User: The target is the ribonuclease VapC from Alphaproteobacteria.

Target sequence: MIVVDASALVAIIAGEPDANTFAAALSERDEIYLSTATAVETFIVVGSRWGGEGRARLEQILTTAGIRLQPVDERLMRMAIEGFDRFGRGSGHPARLNYGDCFSYALARVLDAPLLFKGDDFIHTDVRSAL

Starting binder sequence: MSKLKKKRKKTLKKIKKMLKKLKKSPEDLKPEIEWAEKMIRYFESIPNPDDQDIMLLDVFLKKVKNILKKFGIDISDIEEQ

Expert: All structures here are computed, and every statement about binding comes from a prediction for the interface rather than a measurement.

User: What happens when the binder takes Q52N and K63R together?

Expert: Predicted affinity is lower, so the starting design stays. In the binder's third helix, Gln52 hydrogen-bonds to the target's Arg57 and Ile13 backbone; the shorter Asn keeps Arg57 but switches to the Ile12 backbone. Arg63 preserves the bonds Lys63 makes to the backbone of target Leu26, Arg29 and Ala65, yet stops packing against Ser27. Either change could be responsible.

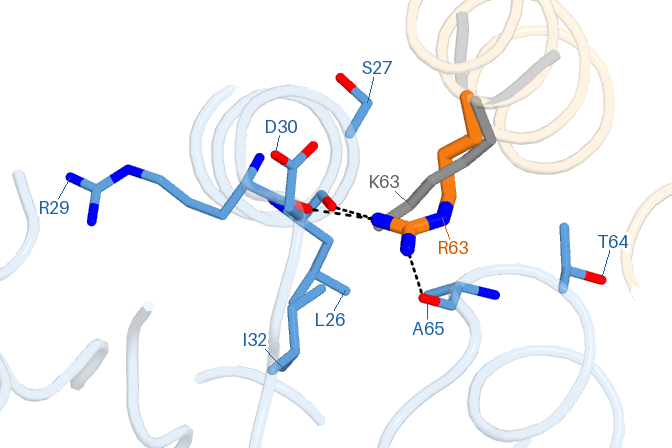
K63R near target Leu26, Ser27, Arg29 and Ala65, with the old side chain gray, the new one orange and target residues blue. Only one of the repeated predictions is pictured each time, with dashes for its possible hydrogen bonds; the text goes by what most predictions agree on, which may be fewer bonds.

User: What about F60L, in the same helix?

Expert: The predicted effect is neutral, and the replacement is not kept. Binder Phe60 only grazes the target's Thr64, as does Leu, while binder Val59 picks up packing against target Ala65. A smaller hydrophobic side chain seems adequate at this marginal contact.

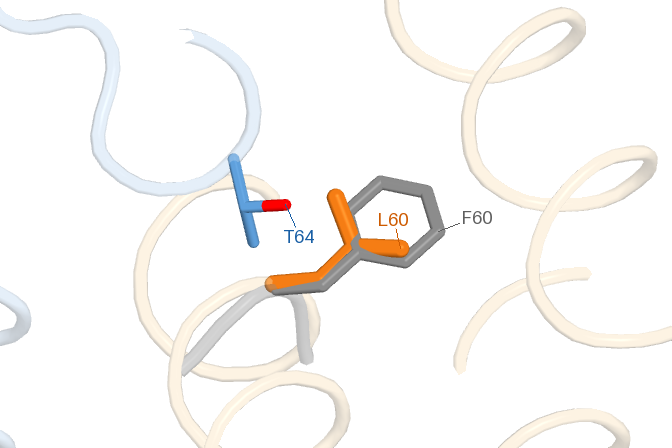
F60L beside the target's Thr64.

User: And F60I combined with K63W?

Expert: The calculation strongly disfavors the pair, and the binder has no reliable placement. Originally Phe60 skims target Thr64, while Lys63 bonds to the backbone of target Leu26, Arg29 and Ala65. A bulky Trp probably cannot reproduce those bonds, though the β-branched Ile could also disturb the helix.

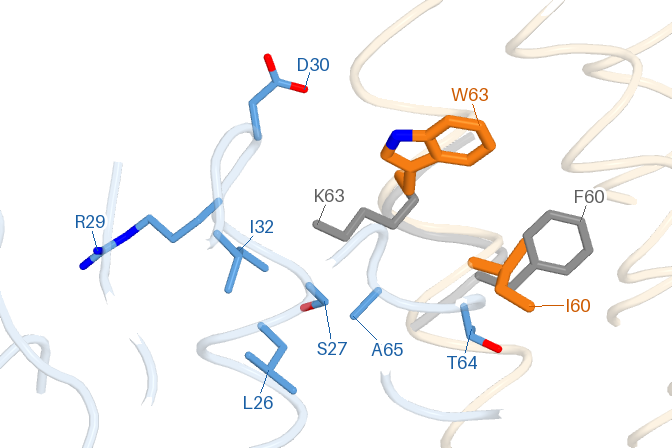
K63W and F60I laid onto the earlier design's pose, near target Leu26, Arg29, Thr64 and Ala65.

User: How does K62Q fare?

Expert: Predicted affinity is essentially unchanged, so Lys62 stays. This third-helix residue rests against the target's Ser27, and Gln does likewise. That suggests the contact can be made by a long, flexible side chain without a positive charge.

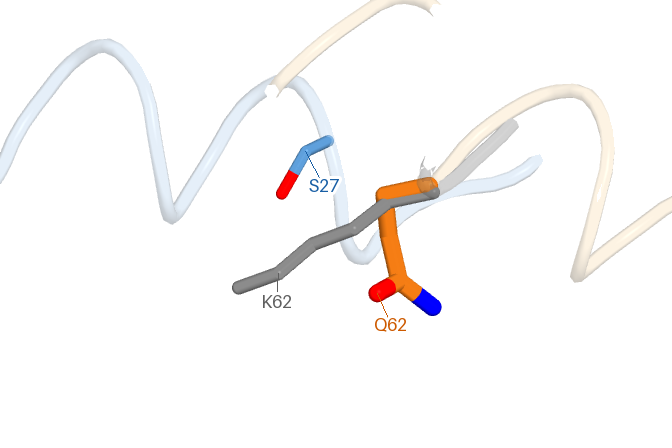
K62Q next to the target's Ser27.

User: Suppose W35N is paired with K62L.

Expert: That is expected to hurt badly, and the model cannot settle on a bound arrangement. Trp35, in the binder's second helix, had hydrogen-bonded to the backbone of target Thr63, and Lys62 had leaned on target Ser27. Asn may be too short to replace Trp, and Leu may suit the polar Ser27 poorly, but their effects cannot be separated.

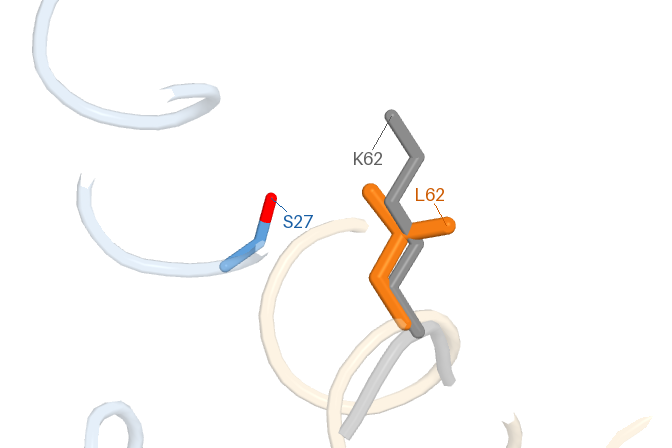
K62L alongside the target's Ser27.

User: What does L56F do?

Expert: It is computed to be unfavorable. Leu56, in the binder's third helix, packs against target Gln60 and Ile61. Phe keeps both and reaches Ile12, while binder Val59 adds a contact with Ala65. The extra contacts do not explain the decline; perhaps the rigid ring fits less comfortably than Leu.

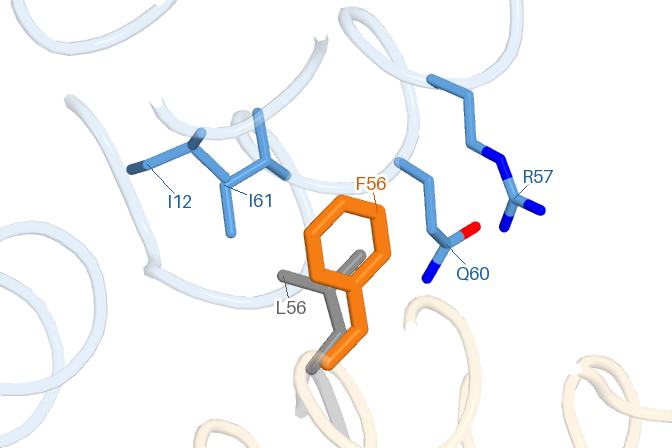
L56F among target Ile12, Arg57, Gln60 and Ile61.

User: What about V59H, one helical turn along?

Expert: The predicted effect is strongly negative, with no trustworthy docked structure. Binder Val59 sits against the target's small Ala23 and Ser27 side chains. The helices probably approach too closely here to admit a larger, polar ring.

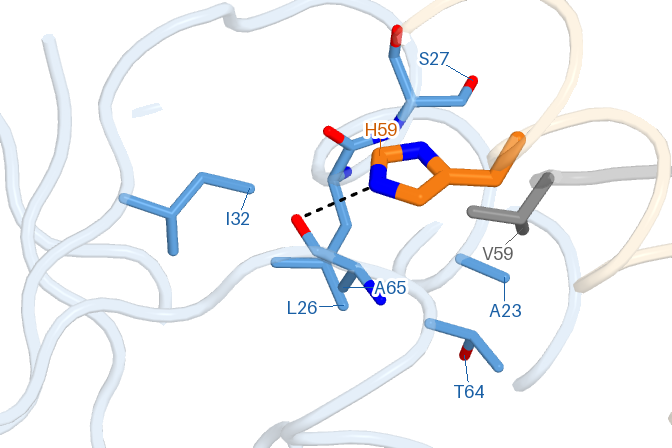
V59H with target Ala23, Leu26, Ser27 and Thr64.

User: How does position 56 respond to L56Q?

Expert: Predicted affinity is much lower. Where binder Leu56 packs against target Gln60 and Ile61, Gln makes only glancing contact with Ile12, Ile61 and Thr64. A polar amide seems a poor substitute for branched hydrocarbon beside these isoleucines.

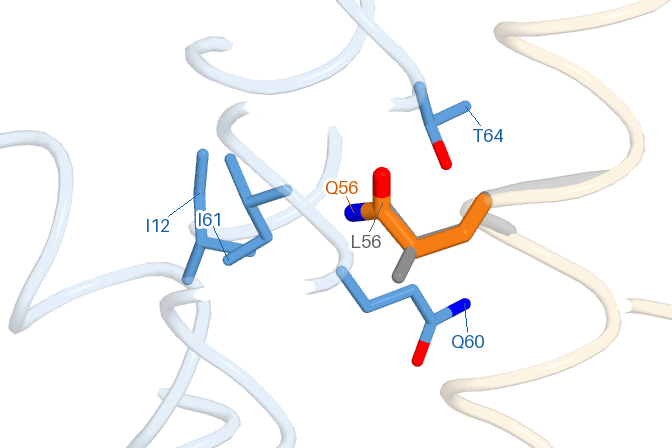
L56Q near target Ile12, Gln60, Ile61 and Thr64.

User: And its neighbor, with M55W?

Expert: This is heavily disfavored by the calculation. Binder Met55 lies along target Ala19, Asn20 and Ala23. Trp keeps Ala23 but trades the others for Ile12 and Ile61, and binder Val59 loses its own contact with Ala23. The large ring probably upsets a fit that flexible Met allows.

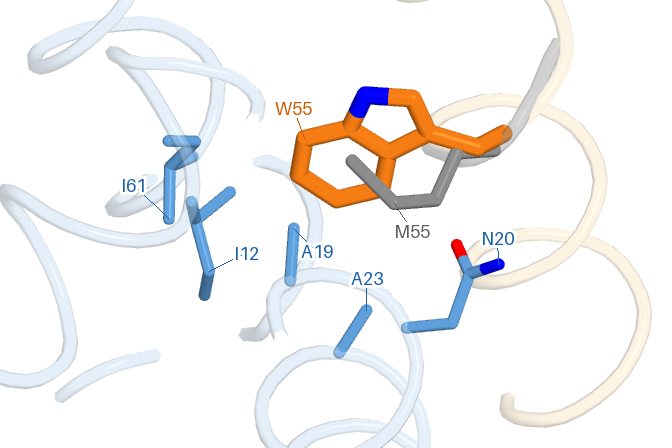
M55W amid target Ile12, Ala19, Asn20, Ala23 and Ile61.

User: What comes of F60Y?

Expert: It is computed to be very unfavorable, although Tyr, like Phe, hardly meets target Thr64. Elsewhere, binder Tyr42 gains a hydrogen bond to target Gln60 and binder Lys62 a salt bridge to Glu28, while binder Asn66 loses its bond to the Ser27 backbone. These shifts do not clearly explain so large a drop. Since Leu is tolerated, the hydroxyl may be unwelcome in a nonpolar setting.

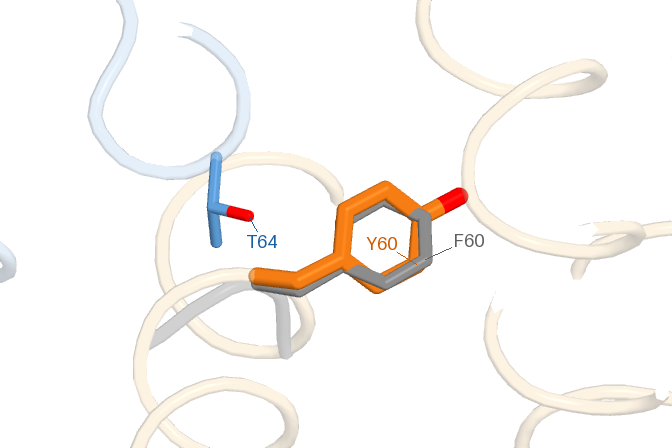
F60Y close to the target's Thr64.

User: What about K38Y together with Q52L?

Expert: Predicted affinity is higher, and this variant becomes the best design so far. In the binder's second helix, Lys38 has no lasting target contact, whereas Tyr packs against target Thr63. Leu52 gives up the hydrogen bonds Gln made to target Ile13 and Arg57 but still packs on Arg57, plausibly along its hydrocarbon stem. Added nonpolar contact may outweigh the lost bonds, though neither replacement can be credited alone.

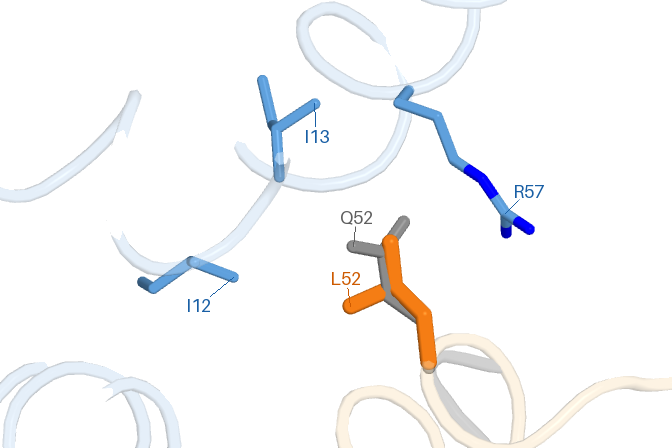
Q52L facing target Ile12, Ile13 and Arg57.

User: With those in place, what does V59D do?

Expert: It is expected to hurt severely, and the complex can no longer be modelled with confidence. Binder Val59 now nestles against target Ala23, Ser27 and Thr64. Asp is similar in size, but would probably bury a charge with no partner. Together with His, it suggests this site needs something both compact and nonpolar.

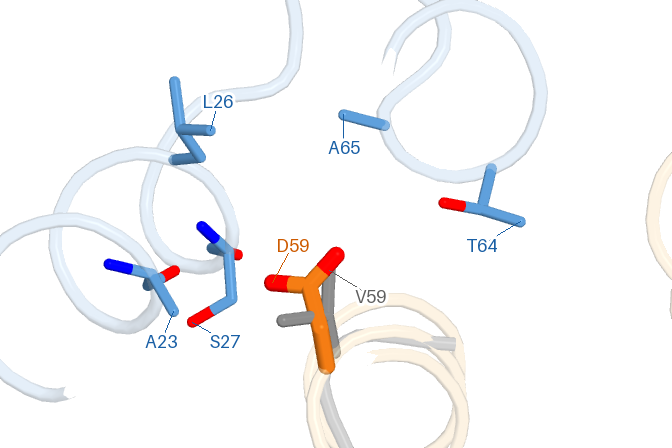
V59D surrounded by target Ala23, Leu26, Ser27, Thr64 and Ala65.

User: How about M39L, in the second helix?

Expert: The calculation favors it, and Leu39 joins the best design so far. Binder Met39 packs against target Thr63 and Thr64, while Leu touches only Thr64, so the contacts alone do not account for the gain. Leu is less flexible and may lose less freedom on settling into place.

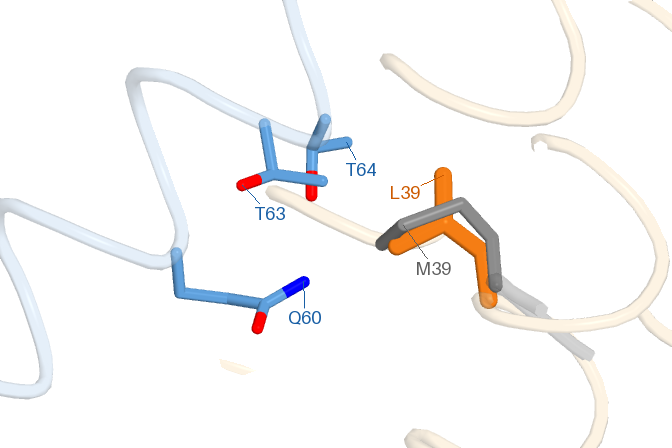
M39L opposite target Gln60, Thr63 and Thr64.

User: What if L39M is then combined with K62Y?

Expert: The predicted effect is sharply negative, so Leu39 and Lys62 remain. Binder Met39 packs on target Thr64 just as Leu does, and Tyr62 adds Glu28 to the Ser27 contact that Lys makes. Undoing the previous gain probably explains part of the loss. Its size suggests that an aromatic ring at 62 also sits poorly beside this polar, acidic patch.

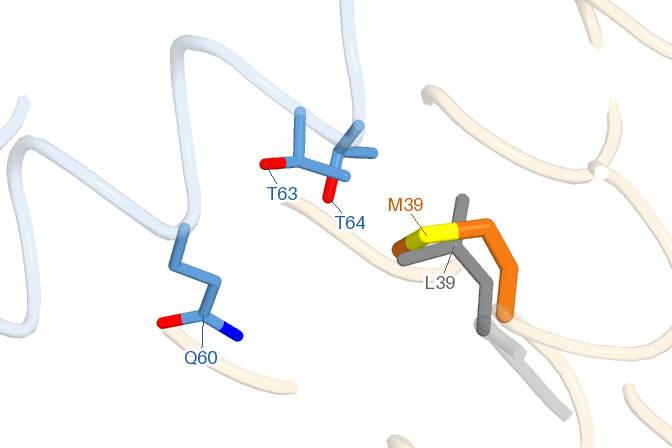
L39M across from target Gln60, Thr63 and Thr64.

User: And Y38H with K69R?

Expert: Predicted affinity stays about level, and neither replacement is carried forward. Binder Tyr38 packs against target Thr63, which His only brushes. At 69, in the third helix, neither Lys nor Arg engages the target consistently. Close packing at 38 therefore appears dispensable, unless Arg69 compensates indirectly.

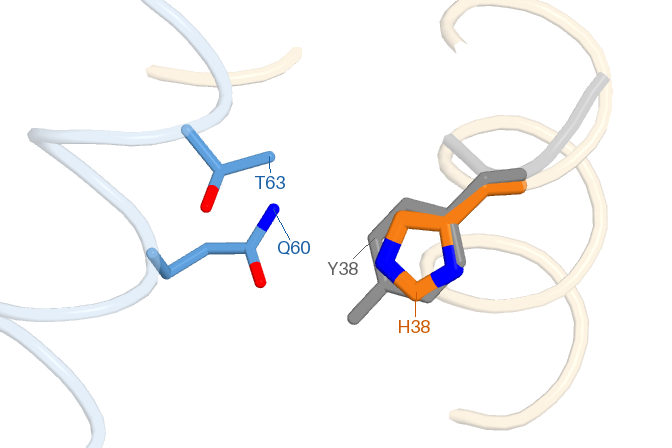
Y38H near target Gln60 and Thr63.

User: What is the effect of F43Y?

Expert: It is computed to be favorable, giving a new best design so far. Phe43, in the binder's second helix, makes only faint contact with target Gln60 and Thr64. Tyr hydrogen-bonds to both and packs against Gln60. Binder Asp53 also gains a bond to Gln60, and binder Leu39 now reaches Thr63. The hydroxyl probably pays off because polar partners are within reach, whereas the same addition at binder position 60 made no such bonds.

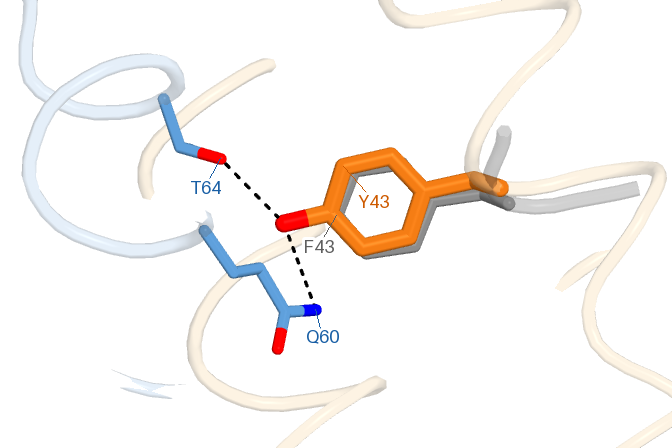
F43Y with the target's Gln60 and Thr64.

User: On that design, how does L56R fare?

Expert: Predicted affinity falls steeply, and no dependable binding position emerges. Binder Leu56 had packed against target Gln60 and Ile61. Arg would bring a long, charged side chain into that largely nonpolar spot, and repulsion from the target's nearby Arg57 could add to the cost.

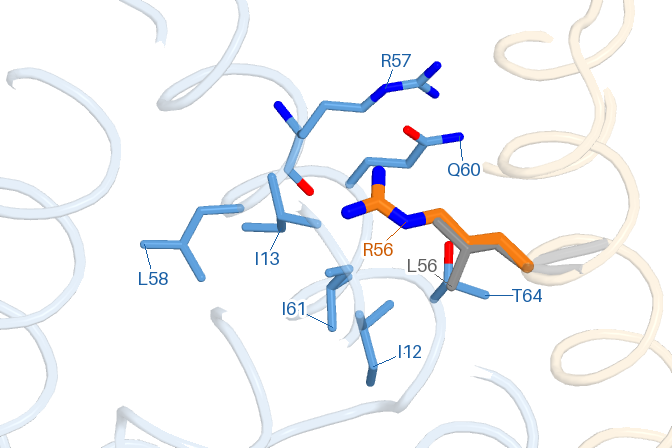
L56R laid onto the earlier design's pose, among target Ile12, Arg57, Gln60 and Ile61.

User: And the opposite charge, L56E?

Expert: The calculation strongly disfavors this too, so Leu56 stays. Glu keeps the contact with target Ile61 but not Gln60. Binder Tyr43 also loses its bond and packing with Gln60, and binder Leu39 lets go of Thr63. With Phe, Gln, Arg and Glu all predicted to be weaker, this site appears to need Leu's shape as well as its nonpolar character.

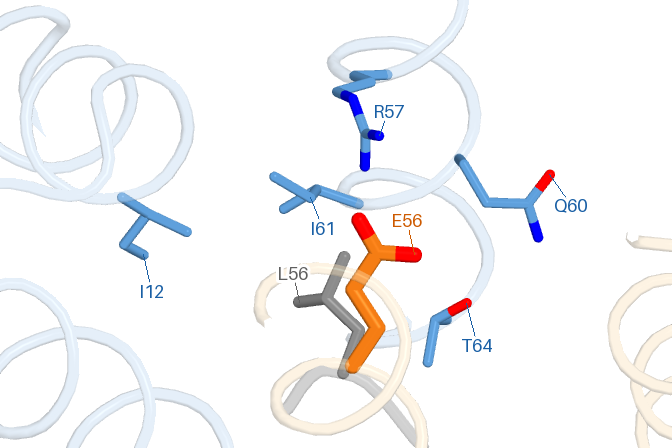
L56E beside target Ile12, Arg57, Gln60, Ile61 and Thr64.

User: Which design is the best overall?

Expert: It is the one carrying K38Y, M39L, F43Y and Q52L. Its predicted affinity is much higher than the starting design's, and its interface is modelled with confidence.

Final binder sequence: MSKLKKKRKKTLKKIKKMLKKLKKSPEDLKPEIEWAEYLIRYYESIPNPDDLDIMLLDVFLKKVKNILKKFGIDISDIEEQ

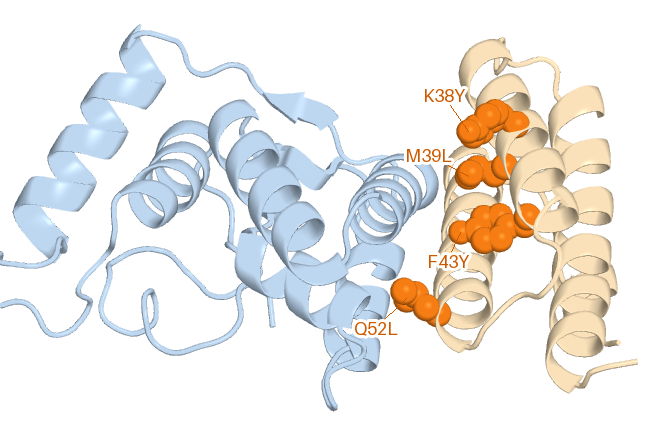
The whole final complex, with the target pale blue, the binder pale orange and the side chains that differ from the start as orange spheres.

User: What does this target want from a binder?

Expert: The predictions favor a closely fitted nonpolar strip on the binder's third helix: flexible Met55 along target Ala19, Asn20 and Ala23, Leu56 against Gln60 and Ile61, and compact Val59 against Ala23, Ser27, Thr64 and Ala65.

On the binder's second helix, they favor Leu39 against target Thr63 and Thr64, and Tyr43 hydrogen-bonding to Gln60 and Thr64. Binder Tyr38 and Leu52, packing on target Thr63 and Arg57 respectively, are favored as a pair.

Polar contacts surround this core. Binder Lys63 bonds to the target backbone at Leu26, Arg29 and Ala65, and Trp35 to that of Thr63; both look worth keeping, though they were only replaced alongside other residues. Binder Asp50 and Asp53 form modelled salt bridges with target Arg57, as does binder Lys70 with Asp30, but none was varied. Binder position 62 accepts Lys or Gln, and 60 accepts Phe or Leu.

The predictions argue against polar or charged side chains at binder positions 56 and 59, bulky rings at 55, 56 and 59, and Tyr at 60. They reward fit over extra contacts, with a polar group best placed where the target offers it a partner.